The starting design is a 64-residue minibinder that rests its second and third helices against a mostly helical face of Alba, a DNA/RNA-binding protein from Thermoplasma volcanium.

Target sequence: MAEENIIFVGKKPTMNYVLAVVTQFNNNANKIIIKARGKTISKAVDVAEITRHKFIPDAKYEEIRLDTETLQGERGSSNVSSIEITLSR

Starting design: GPRAALLNGLYGDASPREDRRSVRRQARRLARMNPRLARIFLEEWWRRLGITAEEDEAEEAAEQ

In silico complex, binder last:
């Protein structure tokens, strides 16, 4: 069963996520989706760029999707930016 | 809010030490399959931490 591999970027250090992405490419993934919301969006871009420049030089940006997600909380709803970065080789 | 703060206290992220242990484990698994790629990764990781391979090994041993 072929599946796209998704990495959600959160609070851990950037290199933790880079290792996850690189490992998926080493496991013969052809496409990896890096997802993030809010402040971690810049970290997701870092993850993608480090992966391409240091580890998987033939990876290309297939798609970059930007959106807004509505989060529900105790103080009502709020909006946050989101990103999906698709790397393929 | 107060509920979010309570949940964060109960379900917070792993410590920096646990993050490093996880990276070492994963990098070792990668090294068994692709030692060149694992070495490139570890060298960049050590550079970003500001330490050498020897310093990382000593820190790991001290955690035992």

All structures and effects described here are computed by a structural model and have not been verified by measurement. Residues belong to the binder unless marked as the target's.

On helix 2, D19 forms a salt bridge with target K12, V23 and Q26 lie against target L19, and L30 meets target N26, which also hydrogen-bonds to the loop residue N34. On helix 3, L37, I40, F41 and W45 cover a hydrophobic patch formed by target M15, L19, V22 and F55. E44 pairs with target K54, and R48 rests on target M15 and I50. Each design is compared with the baseline, the best design up to that point.

Next to the starting design, the R3P variant is predicted to bind the target better. Neither residue at this helix 1 position makes a lasting target contact, so the effect is probably indirect, perhaps because proline suits the start of a helix. Elsewhere, D19 gains a backbone hydrogen bond to target N16, and E44 reaches target F55. R3P enters the baseline.

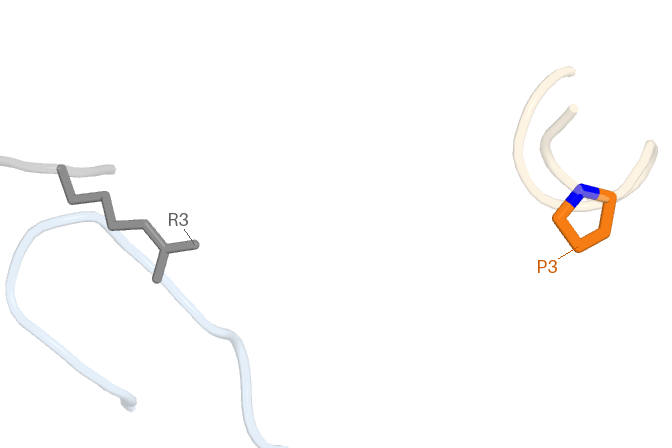
R3P is shown with the old binder overlaid on the new pose and no target residue near enough to draw; close-ups show old side chains in gray, new ones in orange and target residues in blue. The close-ups each come from a single predicted structure, whose polar contacts are dashed; the text follows the consensus of the predictions, so the two can differ.

Where Q26I is made, predicted affinity drops sharply. The helix 2 glutamine lies against target L19, whereas the isoleucine variant cannot be placed reliably on the target. A β-branched side chain may fit poorly here despite the hydrophobic neighbour. Q26 stays.

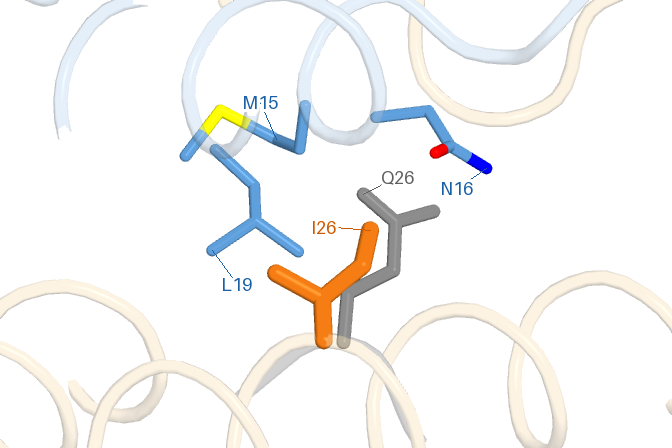
Q26I is shown with target M15, N16 and L19, the old binder overlaid on the new pose.

Following M33Q, the modelled complex shows essentially unchanged binding. At the end of helix 2, methionine only grazes target N26 and N27, while glutamine hydrogen-bonds to target N26. The binder also shifts, separating D19 from target P13 and N16 and E44 from target F55, which may offset the new bond. The baseline keeps M33.

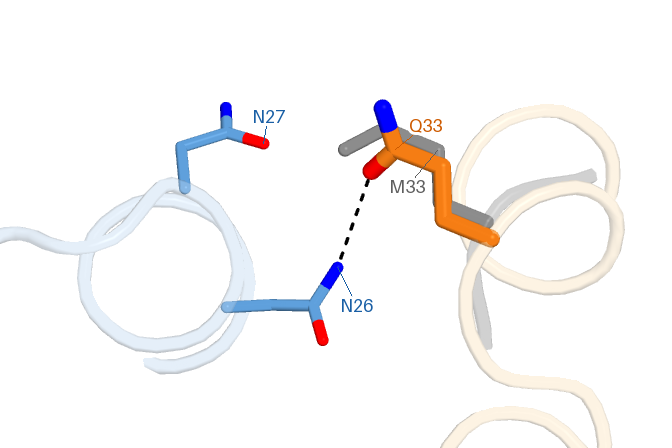
M33Q is shown beside target N26 and N27.

With D19Y, the binder is expected to rank far below the baseline. Aspartate contacts target P13 and makes a backbone hydrogen bond to target N16; with tyrosine, no dependable binding arrangement emerges. The bulky ring or the loss of negative charge near target K12 could be responsible. The substitution is dropped.

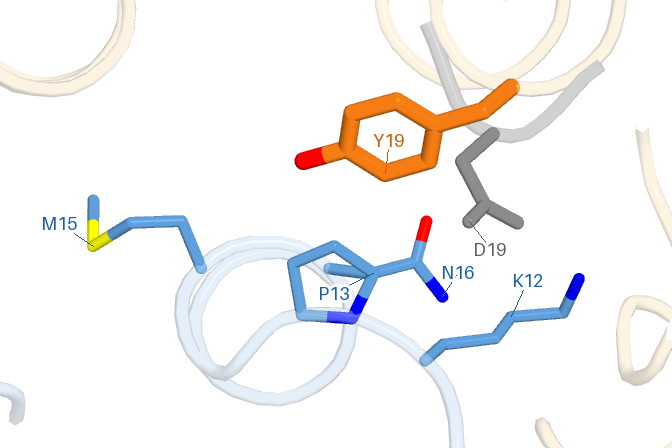
D19Y is shown with target K12, P13, M15 and N16.

Computed affinity following G9A and D19E turns out about the same. The loop glycine has no stable contact, but A9 makes a backbone hydrogen bond to target N16. E19 trades the contact with target P13 for a salt bridge to target K12, and hydrogen-bonds to target N16. These gains may be balanced by V23 leaving target N16 and L19, and L37 leaving target N26. The pair is not adopted.

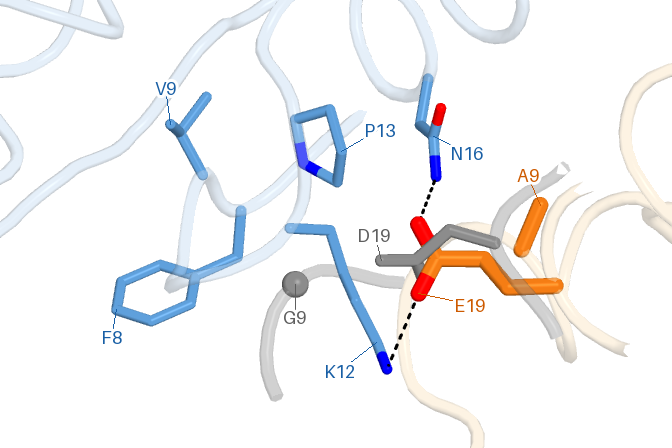
D19E and G9A are shown with target F8, V9, K12, P13 and N16.

Should the binder carry A27F, its affinity is predicted to fall steeply. The helix 2 alanine just brushes target L19, and the phenylalanine variant yields no trustworthy complex. A light contact need not mean spare room, and the ring probably crowds the interface. A27 is retained.

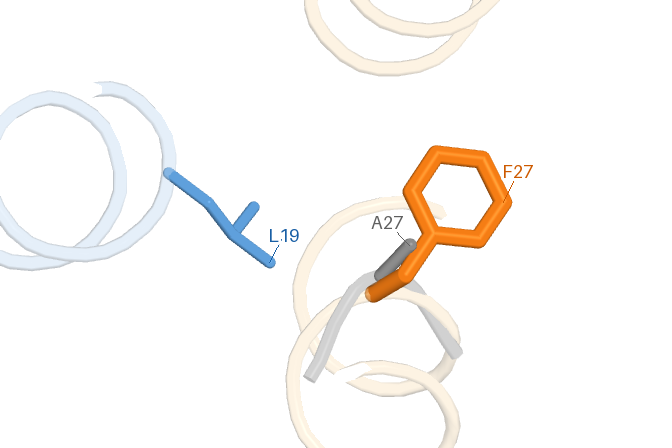
A27F is shown next to target L19.

Next to the baseline, the variant with D19Q and Q26G is predicted to bind far worse. Q19 still touches target P13 but loses the backbone hydrogen bond to target N16, and G26 gives up most of the contact with target L19. The binder moves, bringing its first loop against target K11 and P13 while V23 leaves target L19. This design alone cannot apportion the loss, and neither substitution is kept.

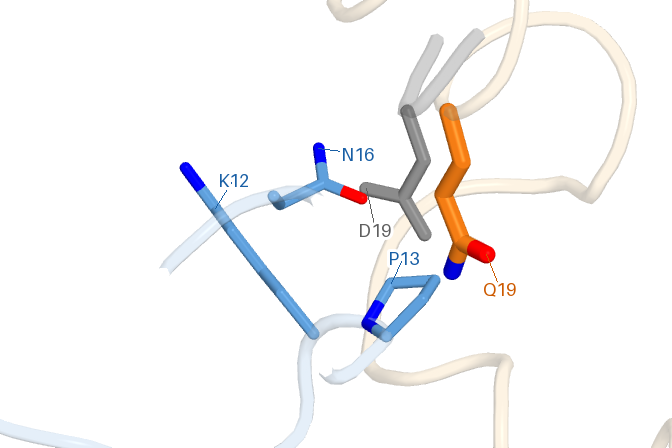
D19Q is shown with target K12, P13 and N16.

Where N8I is made, modelled affinity declines. The helix 1 asparagine has no persistent partner, whereas isoleucine settles against target L19 and A20, and A4 also reaches the target. However, D19 loses target P13 and N16, and V23 loses target N16. Helix 1 seems to engage at the expense of helix 2, and N8 stays.

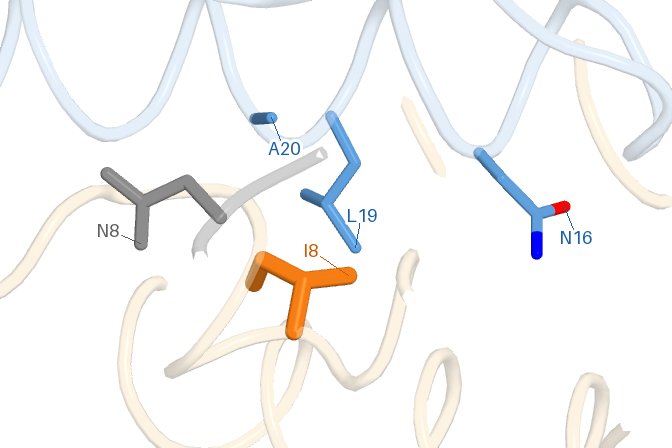
N8I is shown with target N16, L19 and A20, the old binder overlaid on the new pose.

Following V23L, the complex shows severely impaired binding in the model. Valine sits against target N16 and L19; leucine instead meets target M15 and N16. The binder is displaced, losing the hydrogen bond from D19 to target N16 and the contact of L37 with target N26, although D13 gains a salt bridge to target K12. Leucine appears too long for this site, and V23 remains.

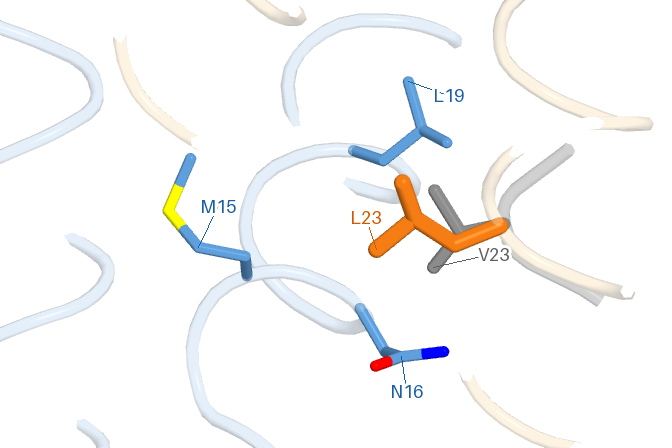
V23L is shown among target M15, N16 and L19.

With D19Q alone, the binder is predicted to rank far below the baseline. Glutamine keeps the contact with target P13 but not the backbone hydrogen bond to target N16. The binder repositions, taking V23 off target N16 and L19, and L37 off target V22. D19Q thus suffices for a large loss without Q26G. Because the similarly sized glutamate is tolerated alongside G9A, negative charge probably matters here. The baseline is unchanged.

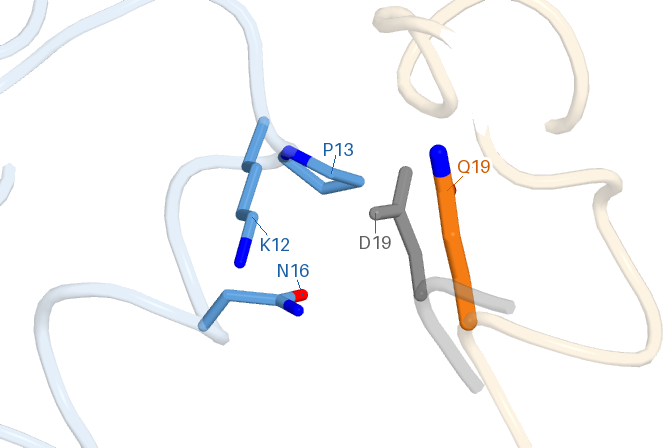
The single substitution D19Q is shown beside target K12, P13 and N16.

Predicted affinity following G9A and R48E is roughly unchanged. A9 adds a backbone hydrogen bond to target K12. On helix 3, R48 lies on target M15 and I50, whereas E48 moves to target P13 and T14 and hydrogen-bonds to the backbone of target T14 and M15. A carboxylate suits such a site at the start of a helix, but the binder shifts and D19 and V23 lose their contacts with target N16, possibly cancelling the benefit. Neither substitution is carried forward.

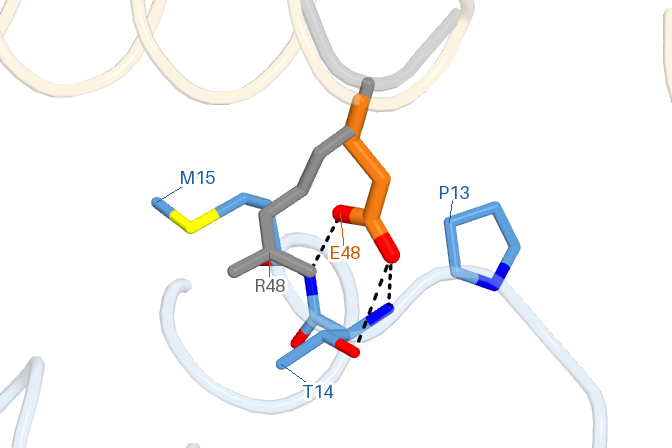
R48E is shown with target P13, T14 and M15, the old binder overlaid on the new pose.

Should the binder carry N34T, its affinity is expected to fall greatly. Asparagine hydrogen-bonds to target N26 from the loop between helices 2 and 3, and with threonine the binder's placement becomes uncertain. Threonine may lack the reach for that bond or may distort the turn. N34 is kept.

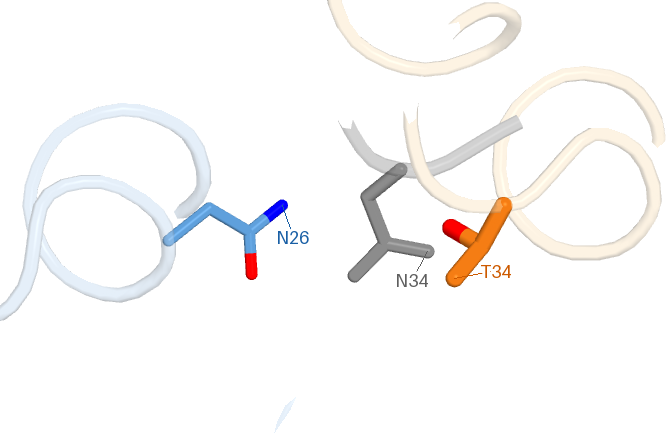
N34T is shown beside target N26.

Next to the baseline, the W45M variant is computed to bind much more weakly. The helix 3 tryptophan covers target M15, and no convincing bound structure is found with methionine. A slim, flexible side chain presumably cannot replace the broad ring. W45 stays.

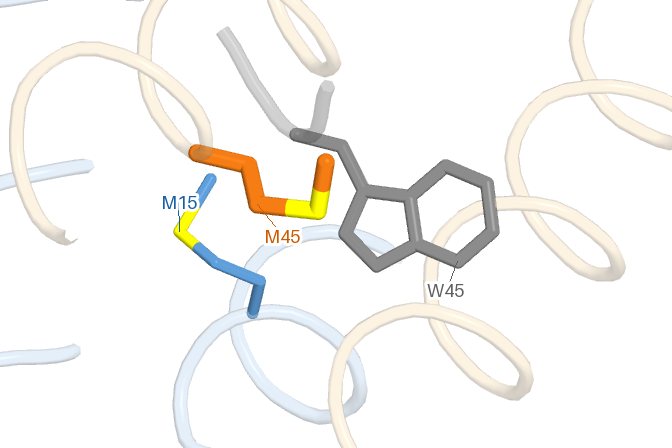
W45M is shown next to target M15.

Where D13Q is made, predicted affinity climbs. The aspartate in the first loop has no consistent target contact, while glutamine lies against target K11 and the other contacts hold. The longer, neutral side chain may extend the edge of the interface without disturbing its centre. D13Q joins R3P in the baseline.

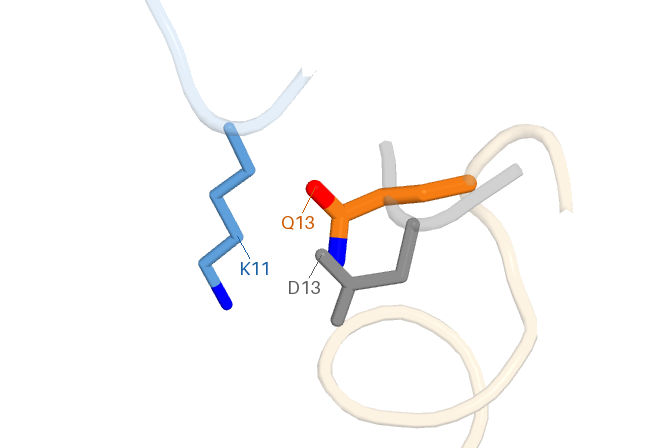
D13Q is shown with target K11.

Following G9A alone, the modelled complex shows about the same binding. Unlike glycine, A9 makes a backbone hydrogen bond to target K12. P2 gains contact with target Q24 and L10 with target K12 and N16, while L37 loses target F55. The added peripheral contacts bring no evident net benefit, and G9 remains.

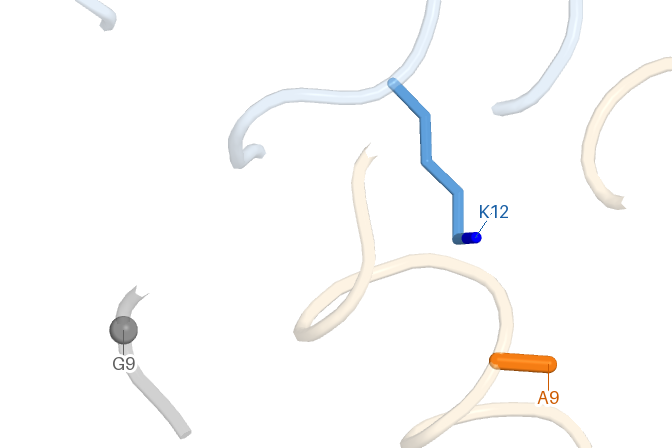
G9A is shown with target K12, the old binder overlaid on the new pose.

With D19E and I40R, the binder is predicted to rank above the baseline. E19 preserves aspartate's charge, its contact with target P13 and its backbone hydrogen bond to target N16, while adding contact with target K12 and a side-chain hydrogen bond to target N16. On helix 3, R40 rests on target F55 as isoleucine does and also hydrogen-bonds to the backbone of target K54. Neither substitution is tested alone, so the gain belongs to the pair, and both are kept.

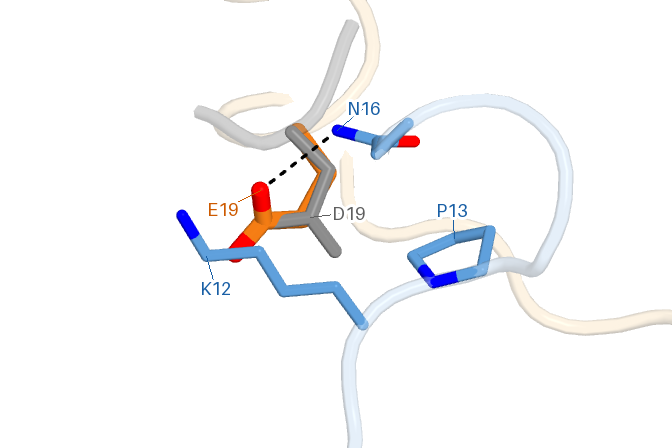
D19E is shown with target K12, P13 and N16.

The best design overall carries R3P, D13Q, D19E and I40R. It is predicted to bind far better than the starting design, and its interface is modelled with confidence.

Final design: GPPAALLNGLYGQASPREERRSVRRQARRLARMNPRLARRFLEEWWRRLGITAEEDEAEEAAEQ

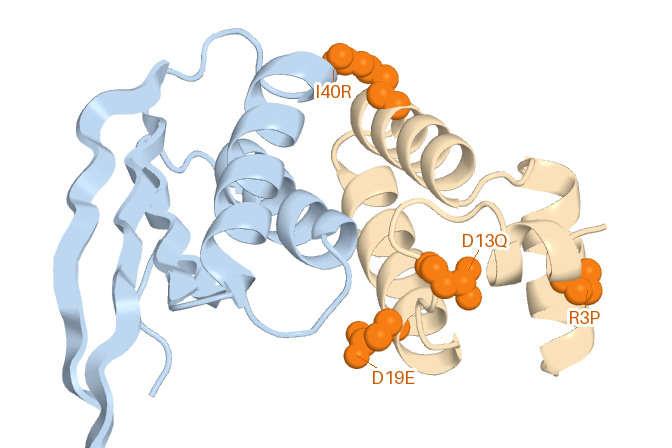
The final complex is shown with the target in pale blue, the binder in pale orange and side chains that differ from the start as orange spheres.

The predictions favor a binder that covers target M15, V18, L19, V22 and F55 with the hydrophobic L37, F41 and W45, flanked by E44 and R48, and that keeps a large aromatic ring at position 45. Around target L19 they favor a close fit from compact V23, small A27 and glutamine at 26, and at target N26 they favor the hydrogen bond from N34, next to L30. Near target K12, P13 and N16, the preferred residue at 19 is acidic, with glutamate ranking best when combined with arginine at 40. Proline at 3 and glutamine at 13 help from the periphery. The predictions disfavor glutamine or tyrosine at 19, larger side chains at 23 or 27, isoleucine at 8 or 26, threonine at 34 and methionine at 45, and they give little reward for new contacts that displace those of helix 2.